# Mutating an antibody Fv against a bacterial DUF6957 family protein

Target, a bacterial DUF6957 family protein: MSTPTEALNGLDLCVQEAADLVEREYGPGQRWCLVKHWTMLTVAGVGQPLLYAETVIHDSAGRFAQGEWVRTSPAVEPPANGLFRTRNTLYILNGPGAAASTTPQVVLSLH

Starting Fv, with heavy (H:) and light (L:) chains each numbered sequentially: VH: EVQLVESGGGLVQPGGSLRLSCAASGFTFSDYYMHWVRQAPGKGLEWVARIDVKRSFTRYADSVKGRFTISADTSKNTAYLQMNSLRAEDTAVYYCARADGYRSSNSSPFDYWGQGTLVTVSS VL: DIQMTQSPSSLSASVGDRVTITCRASQDIGSDFDEALAWYQQKPGKAPKLLIYWNTTLQSGVPSRFSGSGSGTDFTLTISSLQPEDFATYYCQQLDIFPLTFGQGTKVEIK

Folding the sequences together gives this model.
Amino acid sequence: MSTPTEALNGLDLCVQEAADLVEREYGPGQRWCLVKHWTMLTVAGVGQPLLYAETVIHDSAGRFAQGEWVRTSPAVEPPANGLFRTRNTLYILNGPGAAASTTPQVVLSLH
Amino acid sequence: EVQLVESGGGLVQPGGSLRLSCAASGFTFSDYYMHWVRQAPGKGLEWVARIDVKRSFTRYADSVKGRFTISADTSKNTAYLQMNSLRAEDTAVYYCARADGYRSSNSSPFDYWGQGTLVTVSS
Amino acid sequence: DIQMTQSPSSLSASVGDRVTITCRASQDIGSDFDEALAWYQQKPGKAPKLLIYWNTTLQSGVPSRFSGSGSGTDFTLTISSLQPEDFATYYCQQLDIFPLTFGQGTKVEIK
Repeated sequence: MSTPTEALNGLDLCVQEAADLVEREYGPGQRWCLVKHWTMLTVAGVGQPLLYAETVIHDSAGRFAQGEWVRTSPAVEPPANGLFRTRNTLYILNGPGAAASTTPQVVLSLH
Repeated sequence: EVQLVESGGGLVQPGGSLRLSCAASGFTFSDYYMHWVRQAPGKGLEWVARIDVKRSFTRYADSVKGRFTISADTSKNTAYLQMNSLRAEDTAVYYCARADGYRSSNSSPFDYWGQGTLVTVSS
Repeated sequence: DIQMTQSPSSLSASVGDRVTITCRASQDIGSDFDEALAWYQQKPGKAPKLLIYWNTTLQSGVPSRFSGSGSGTDFTLTISSLQPEDFATYYCQQLDIFPLTFGQGTKVEIK
């Protein structure tokens, strides 16, 4: 399935730096997830993008082991500054990534 | 039609081992997570283990970590649960179930279940 | 671990009654996915059957008298008009954080 793709750059944080940033800016109770090789997906009929990340580096809540992948719910605000917020998780986008447009059918086939 | 068929249950002494199999058909096996869930006689459901068939990542309940190993063989469309160092509290019907792999390691429901295989751990 | 507590443990009701089963999580399971909650029906001697997933989505082939609602820590399964074939045990399951725990079950008996 072919989609238009735009290259983007995220942050460059180790796990401790990400943890420190989250605690400082959002407080010690904020769930967060550091990821790499990520794509923000604009899906037809969905008002905010979803995040697809091939590799989880660290998930503060233990939902994902290191190396697992994730596809999120839509962002609750426009993503910016290497951060992607969902309703209860702050995703921290490390390294190179992309933005692309796609369809619900393609999103359901990602894994 | 989607089918999941468990086998390999039986009577075993404490400290013994069994290997359960879950033969899958009717769907693309590598697109799914496979789970084992057990139910002790007269009790509720307890999640035991999961494998991401495509990526081979595994997760286990604390009660079975180090004793049970989940695996999958895509050439046979079969998931396995190797159970070692069995204890009386492992006595249960063991179900396999699948979950759609369209999300990472969780949040997908178990939409098809096998009929279960009984494991009895008794002296 | 997240504990899931169902209430009541058992109930008896007449055909046609509205039945409500609650499921409470020991911590907020409002992940990115409000829908990380499923309900299963199990009849004696049978495997569980998925009724509702993502909290409110009815599985194909399940009668429309079944519905789910709630958010955060409190979730409800409702049977709007109980039928004789609804005699079963019902389980909720959280799908947010490993281990993927089930409630202890609610046995529904028809008077």

All structures and binding effects here are computed, and only experiments could confirm them.

## Step 1: H:Phe57 to His, H:Arg103 to Ala, H:Ser105 to Gly, L:Phe98 to Leu

The starting design, our first template, receives histidine in place of H:Phe57, alanine in place of H:Arg103, glycine in place of H:Ser105 and leucine in place of L:Phe98. The variant's predicted affinity is seemingly lower than the template's.

In the template, H:Phe57 rests against target Gly67 and Glu68, H:Arg103 sits near the like-charged target Arg71, and the other two make only glancing contacts. The variant cannot be placed reliably. Lost phenyl packing or a more flexible CDR-H3 may outweigh any relief of repulsion. The template stays.

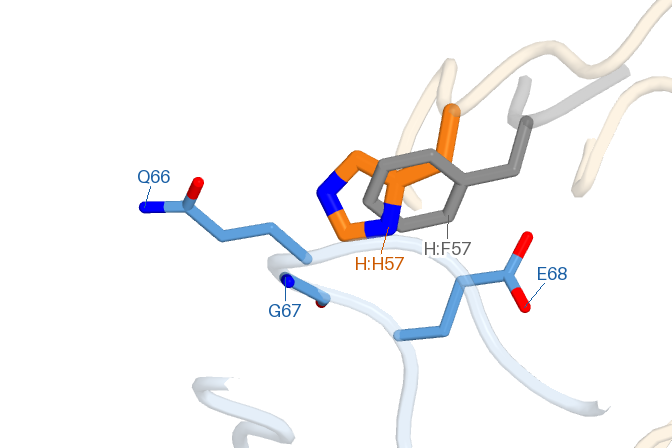
Histidine in place of H:Phe57 near target Gln66, Gly67 and Glu68, with the old side chain gray, the new one orange and target residues blue. In every panel, a dashed line is a polar contact in that particular model; only those that persist from model to model count as bonds in the text.

## Step 2: H:Tyr33 to Phe, H:Asn106 to Ser, L:Ser31 to Gly, L:Phe33 to Trp

This variant has phenylalanine in place of H:Tyr33, serine in place of H:Asn106, glycine in place of L:Ser31 and tryptophan in place of L:Phe33. It is expected to show stronger binding than the template.

In CDR-L1, the phenylalanine lay against target Thr72 and Ser73. The larger tryptophan covers Ser73 and Pro74 and makes a backbone hydrogen bond to target Arg87, as L:Ser31 formerly did. Both heavy-chain positions lose marginal contacts. Elsewhere, H:Arg103 leaves target Arg71 for a salt bridge with Glu68, while H:Tyr102 loses its backbone bond to Arg71. No mutation can be credited alone, and all four carry forward.

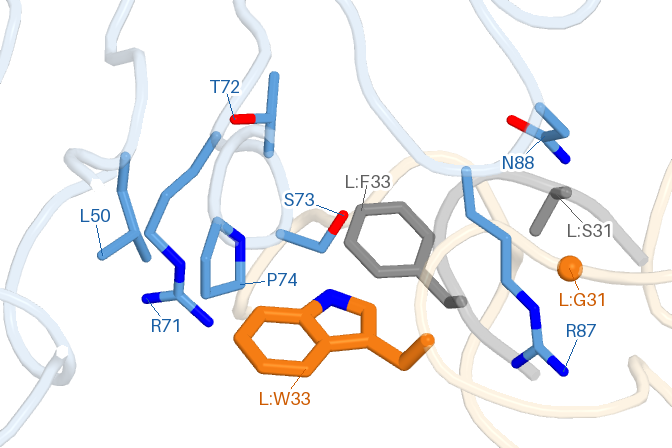
Tryptophan in place of L:Phe33 and glycine in place of L:Ser31, near target Ser73, Pro74, Arg87 and Asn88.

## Step 3: H:Gly101 to Val

My read of the prediction for valine in place of H:Gly101 is a probable gain in affinity.

The CDR-H3 glycine only grazed target Trp69 and His111. Valine nestles against both, and its backbone hydrogen-bonds to target Arg71. A branched hydrophobic side chain plausibly fills space beside the two rings while restraining the loop. H:Asp52 gains a hydrogen bond to His111 and H:Tyr102 regains its bond to Arg71, although H:Arg103 loses its salt bridge. Valine joins the template.

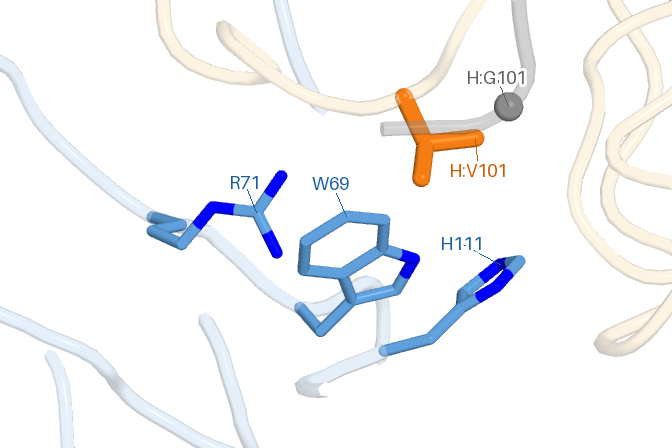
Valine in place of H:Gly101, with target Trp69, Arg71 and His111.

## Step 4: H:Phe57 to Ile, H:Ser105 to His, L:Gly31 to Pro

With isoleucine in place of H:Phe57, histidine in place of H:Ser105 and proline in place of L:Gly31, modelled binding falls sharply.

No dependable pose emerges, so only the template offers clues. H:Ser105 lies close to target Phe64, Tyr91 and the stretch from Val70 to Ser73, where histidine may be too bulky. Isoleucine removes the flat ring over target Gly67 and Glu68, and proline constrains CDR-L1 beside target Arg87 and Asn88. None is kept.

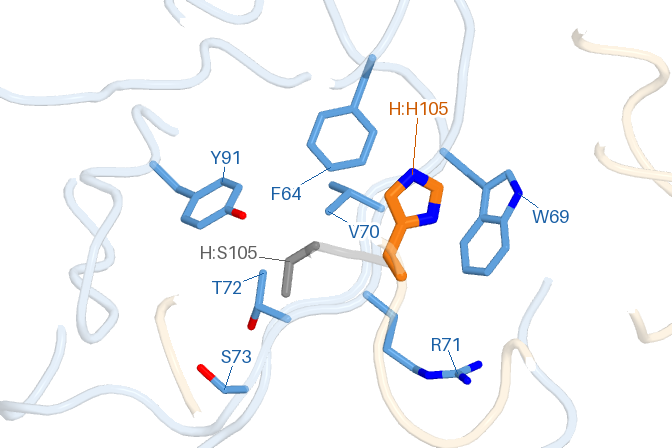
Histidine in place of H:Ser105, overlaid on the template's pose, among target Phe64, Trp69 to Ser73 and Tyr91.

## Step 5: H:Ser104 to Asp, L:Asp96 to Thr

With the template as the baseline, aspartate in place of H:Ser104 plus threonine in place of L:Asp96 lowers computed affinity.

H:Ser104 leaned on target Trp69 and hydrogen-bonded to the Arg71 backbone. Aspartate instead meets target Ser73 and bonds to Arg71 backbone to backbone, while H:Val101 loses its own bond there. In CDR-L3, neutral threonine cannot maintain the salt bridge with target Arg31. Either change could be responsible, and both are dropped.

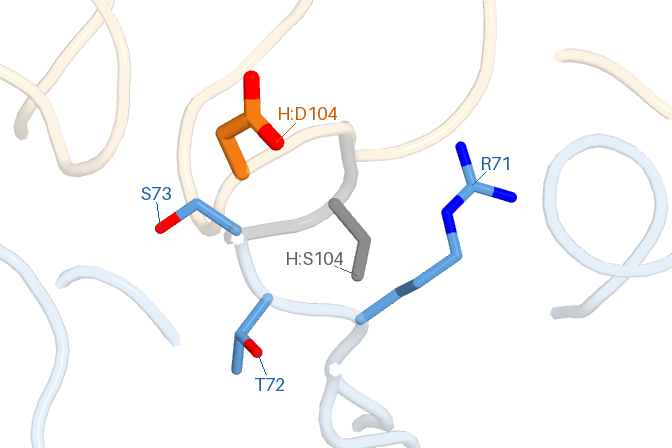
Aspartate in place of H:Ser104 near target Arg71, Thr72 and Ser73, with the template laid onto the new pose.

## Step 6: H:Arg50 to Asp, L:Asp28 to Thr

Next come aspartate in place of H:Arg50 and threonine in place of L:Asp28. Compared with the template's, this variant's predicted affinity appears far lower.

H:Arg50 in CDR-H2 forms a salt bridge with target Glu68, whereas L:Asp28 merely brushes target Arg31. Turning an attraction into a meeting of two acids is the likelier cause, though the mutations are not separated and the variant's pose is uncertain. The template is unchanged.

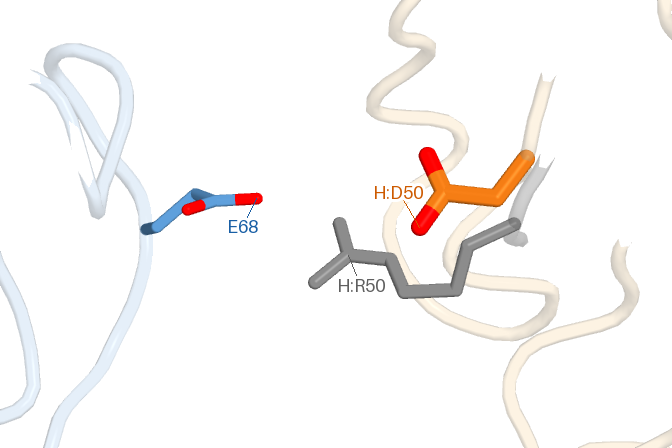
Aspartate in place of H:Arg50, with target Glu68.

## Step 7: H:Phe57 to Ser, H:Val101 to Gly

The variant with serine in place of H:Phe57 and glycine in place of H:Val101 is expected to bind much more weakly than the template.

Serine touches and hydrogen-bonds to target Glu68 but no longer covers Gly67. Glycine undoes step 3, giving up the packing against target Trp69 and His111, and H:Asp52 loses its bond to His111. A new contact between H:Asp31 and His111 apparently cannot make up for the missing hydrophobic surface. Neither mutation is kept.

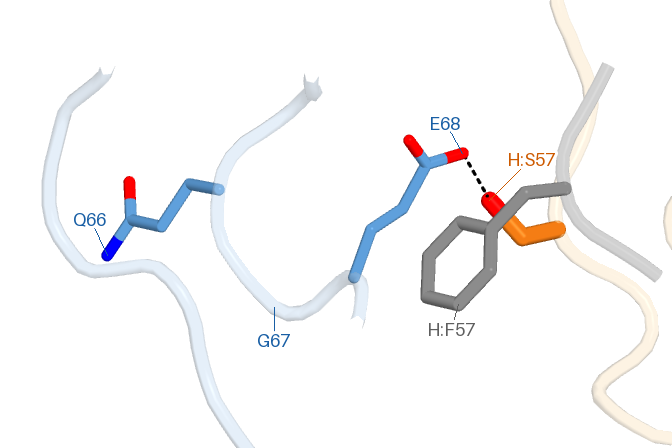
Serine in place of H:Phe57, with target Gln66, Gly67 and Glu68.

## Step 8: H:Tyr102 to Lys, L:Asp96 to Ser

For lysine in place of H:Tyr102 and serine in place of L:Asp96, I read the prediction as a probable large loss in affinity.

The tyrosine lies against target Leu108, with its backbone bonded to Arg71, and lysine may cover that leucine less well. As in step 5, the acid that pairs with target Arg31 is removed. Without a trustworthy pose, both explanations remain guesses. The template stands.

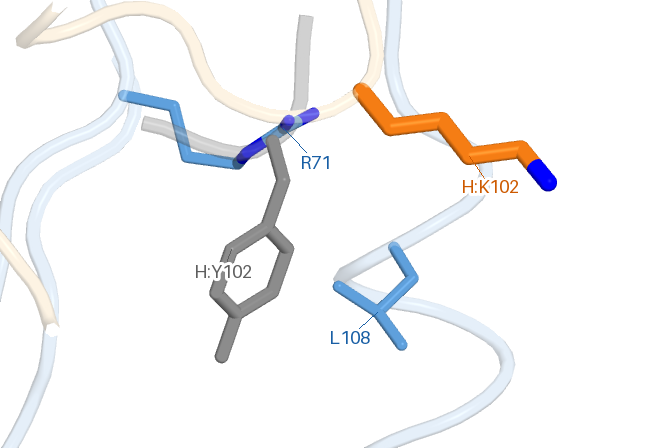
Lysine in place of H:Tyr102, with target Arg71 and Leu108.

## Step 9: H:Asp52 to Thr, H:Arg55 to Asn, H:Ser105 to Met, L:Ile97 to Trp

With threonine in place of H:Asp52, asparagine in place of H:Arg55, methionine in place of H:Ser105 and tryptophan in place of L:Ile97, predicted binding falls steeply.

In the template, H:Asp52 hydrogen-bonds to target Trp69 and His111, and H:Arg55 reaches the backbones of target Glu54 and His111. Their replacements may lack the charge or length for this network. The other mutations add bulk at the enclosed H:Ser105 and where L:Ile97 meets target Arg31. The variant's contacts are unresolved, and it is set aside.

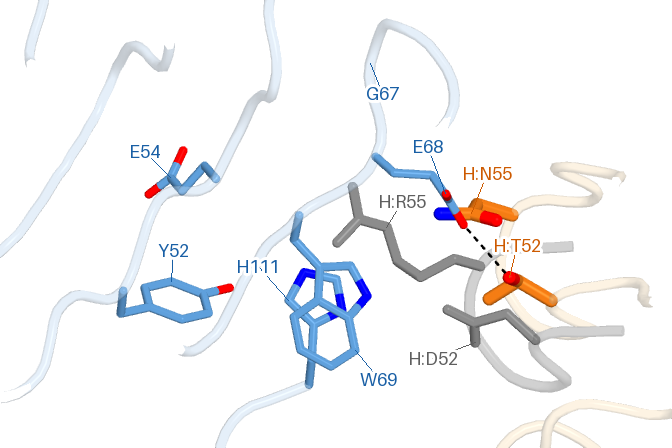
Asparagine in place of H:Arg55 and threonine in place of H:Asp52, near target Tyr52, Glu54, Trp69 and His111.

## Step 10: H:Val101 to Ile, H:Ser104 to Asn, L:Asp34 to Phe, L:Ile97 to Pro

This step puts isoleucine in place of H:Val101, asparagine in place of H:Ser104, phenylalanine in place of L:Asp34 and proline in place of L:Ile97. Relative to the template, the set greatly lowers computed affinity.

Both heavy-chain positions already press against target Trp69, so larger residues may crowd it. Phenylalanine removes an acid near target Arg87, and proline may distort CDR-L3 beside target Arg31. The modelled complex is too uncertain to distinguish these possibilities. Nothing carries forward.

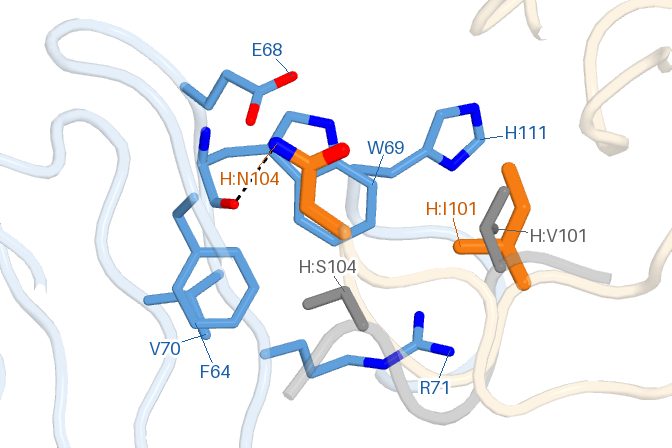
Asparagine in place of H:Ser104 and isoleucine in place of H:Val101, near target Trp69, Val70, Arg71 and His111.

## Step 11: H:Asp52 to Leu

The variant with leucine in place of H:Asp52 seemingly has lower predicted affinity than the template.

Leucine sits against target Trp69, but its side chain cannot make the aspartate's hydrogen bonds to Trp69 and His111. Nearby H:Arg55 also loses its contact with Trp69 and its bond to the His111 backbone. This lone mutation suggests that the polar groups of these rings need a hydrogen-bonding partner here. Aspartate stays.

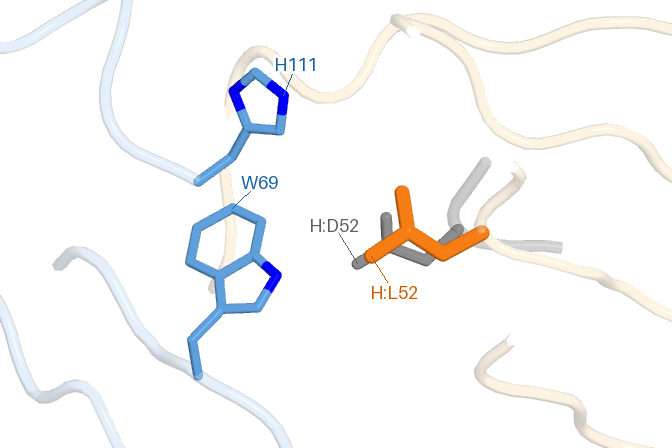
Leucine in place of H:Asp52, with target Trp69 and His111.

## Step 12: H:Phe57 to Asn, H:Ser104 to Ala, L:Ile97 to Glu

This variant carries asparagine in place of H:Phe57, alanine in place of H:Ser104 and glutamate in place of L:Ile97. It is expected to show far weaker binding than the template.

The ring over target Gly67 and Glu68 disappears again, along with the hydroxyl bonded to the target Arg71 backbone. Glutamate could in principle pair with target Arg31, which the isoleucine contacts, but there is no reliable structure to show it. The template is retained.

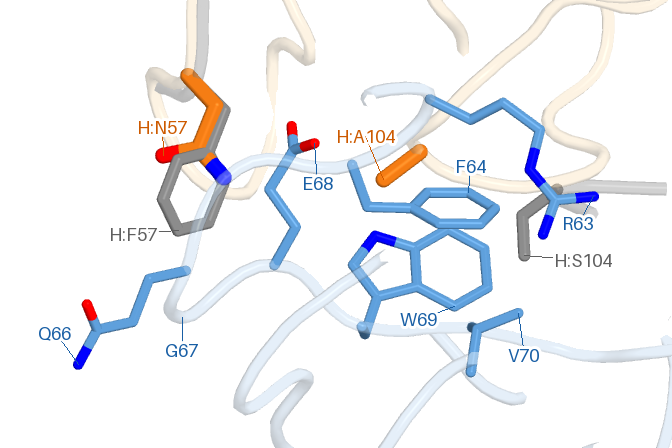
Alanine in place of H:Ser104 and asparagine in place of H:Phe57, overlaid on the template's pose, near target Phe64 and Gln66 to Val70.

## Step 13: H:Arg103 to Leu, L:Ile97 to Val

My read on leucine in place of H:Arg103 with valine in place of L:Ile97 is a probable gain in modelled affinity.

Leucine, like the arginine, only skims target Arg71, but it brings no positive charge near it. Valine trades firm contact with target Arg31 for light contact with Arg31, Ala61 and Arg63. Elsewhere, H:Phe57 and H:Ser105 settle against target Trp69 and H:Tyr102 reaches target Ser109, while H:Ser104 loosens its hold and L:Asp32 loses a bond to target Thr86. The benefit may therefore be indirect. Both mutations enter the template.

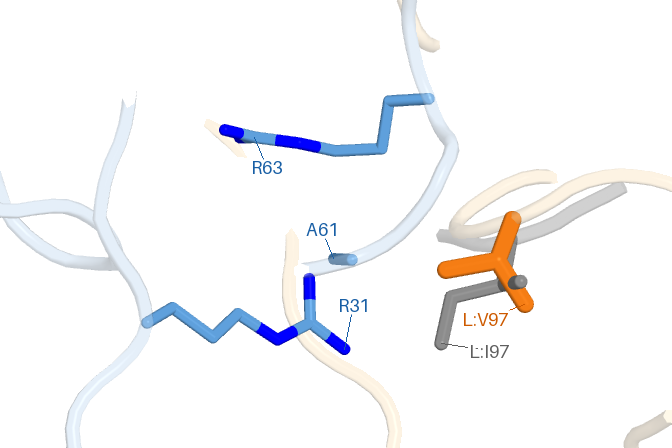
Valine in place of L:Ile97, with target Arg31, Ala61 and Arg63.

## Step 14: H:Tyr102 to Arg, H:Ser104 to Ala, L:Asp34 to Gly

With arginine in place of H:Tyr102, alanine in place of H:Ser104 and glycine in place of L:Asp34, predicted binding rises.

Arginine keeps the backbone bond to target Arg71 and the contact with Leu108, though not with Ser109. Alanine, like the serine, hardly reaches Arg71, but H:Ser105 now rests against it. Glycine gives up a salt bridge that L:Asp34 makes with target Arg87 in this template, and L:Asp32 loses its backbone bond to target Ser73. These contacts do not readily explain the gain. All three mutations carry forward.

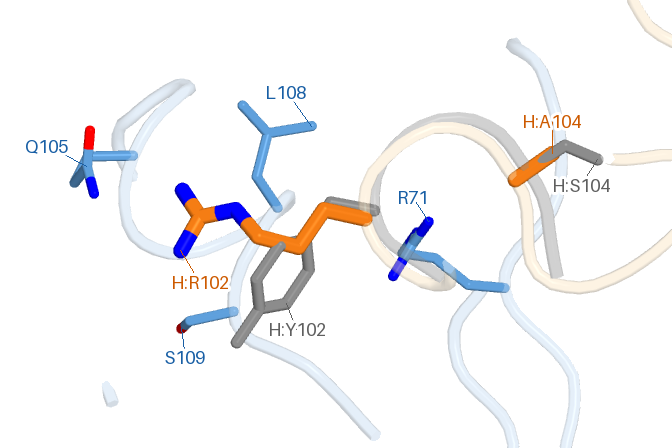
Arginine in place of H:Tyr102 and alanine in place of H:Ser104, with target Arg71, Gln105, Leu108 and Ser109.

## Step 15: H:Asp31 to His, H:Arg55 to Lys

With the template as the baseline, histidine in place of H:Asp31 plus lysine in place of H:Arg55 raises computed affinity.

Lysine preserves the hydrogen bond to the backbone of target His111 and shifts its packing from Trp69 to His111. That residue ends the modelled chain, where a flexible positive side chain may fit well. In CDR-H1, the aspartate grazed His111, and the histidine has no lasting contact. Their contributions cannot be separated, and both are kept.

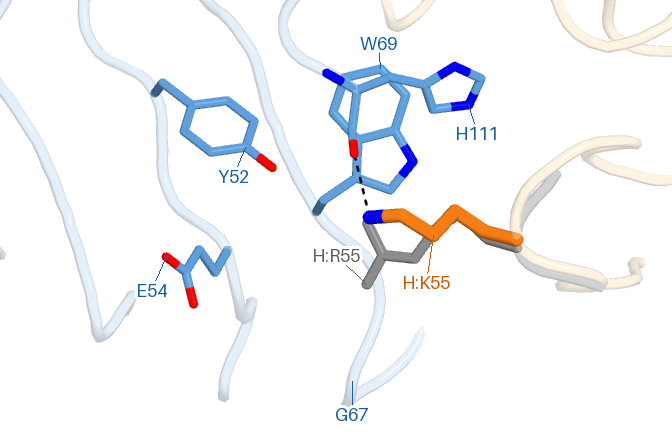
Lysine in place of H:Arg55, near target Tyr52, Glu54, Trp69 and His111.

## Step 16: H:Arg50 to Ala, H:Asp52 to Ser, H:Lys54 to Leu

CDR-H2 receives alanine in place of H:Arg50, serine in place of H:Asp52 and leucine in place of H:Lys54. The variant's predicted affinity seems far below the template's.

These mutations remove the salt bridge to target Glu68, the carboxylate bonded to target Trp69 and His111, and a lysine lying against His111. The variant has no well-defined pose, plausibly because so much of this polar network goes at once. The template stays.

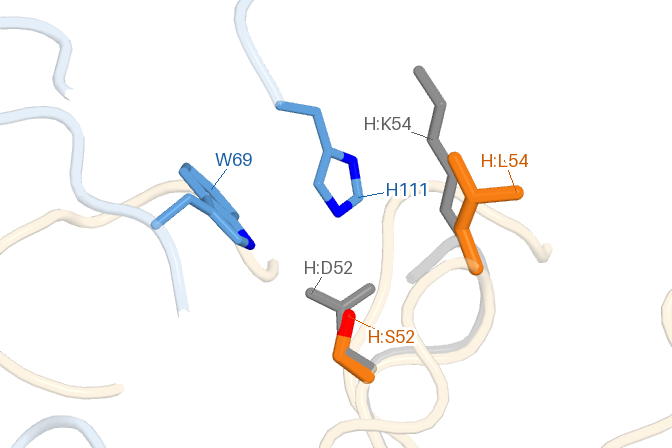
Serine in place of H:Asp52 and leucine in place of H:Lys54, overlaid on the template's pose, with target Trp69 and His111.

## The final design and what the predictions favor

The best design is the template from step 15, which combines the mutations of steps 2, 3, 13, 14 and 15. Its interface is modelled with confidence, and it is predicted to bind far better than the start.

Final design: VH: EVQLVESGGGLVQPGGSLRLSCAASGFTFSHYFMHWVRQAPGKGLEWVARIDVKKSFTRYADSVKGRFTISADTSKNTAYLQMNSLRAEDTAVYYCARADVRLASSSSPFDYWGQGTLVTVSS VL: DIQMTQSPSSLSASVGDRVTITCRASQDIGGDWGEALAWYQQKPGKAPKLLIYWNTTLQSGVPSRFSGSGSGTDFTLTISSLQPEDFATYYCQQLDVFPLTFGQGTKVEIK

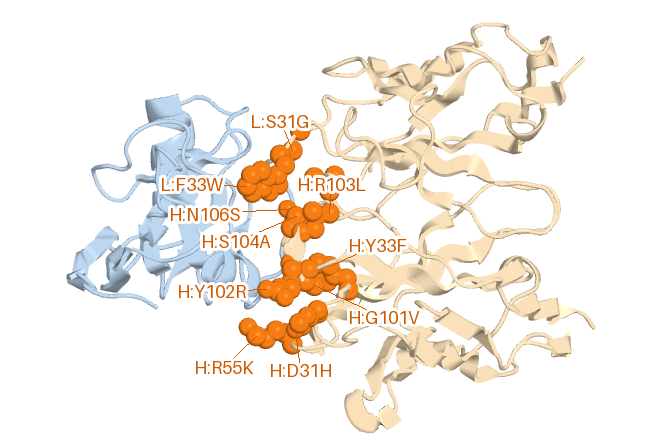
The whole final complex, with the target pale blue, the binder pale orange and side chains that differ from the start as orange spheres.

The predictions favor a heavy-chain grip on the target's Gly67 to Arg71 loop and His111. Target Trp69 and His111 prefer both a compact hydrophobic residue, H:Val101, and a hydrogen-bonding acid, H:Asp52. These are the two choices supported by single mutations. Around them, the models favor positive H:Arg50 opposite target Glu68, aromatic H:Phe57 over Gly67 to Trp69, and basic H:Lys54 and H:Lys55 beside His111. Target Arg71 is held by the backbones of H:Val101 and H:Arg102 and by the small H:Ser105.

On the light chain, the favored design pairs acidic L:Asp96 with target Arg31 and L:Glu35 with target Arg87, and lays the broad ring of L:Trp33 over target Ser73 and Pro74.

The predictions argue against glycine in place of H:Val101 and leucine in place of H:Asp52. More tentatively, since the evidence comes from combined mutations, they also disfavor replacing H:Phe57, enlarging H:Ser105, or removing the charge of H:Arg50 or L:Asp96.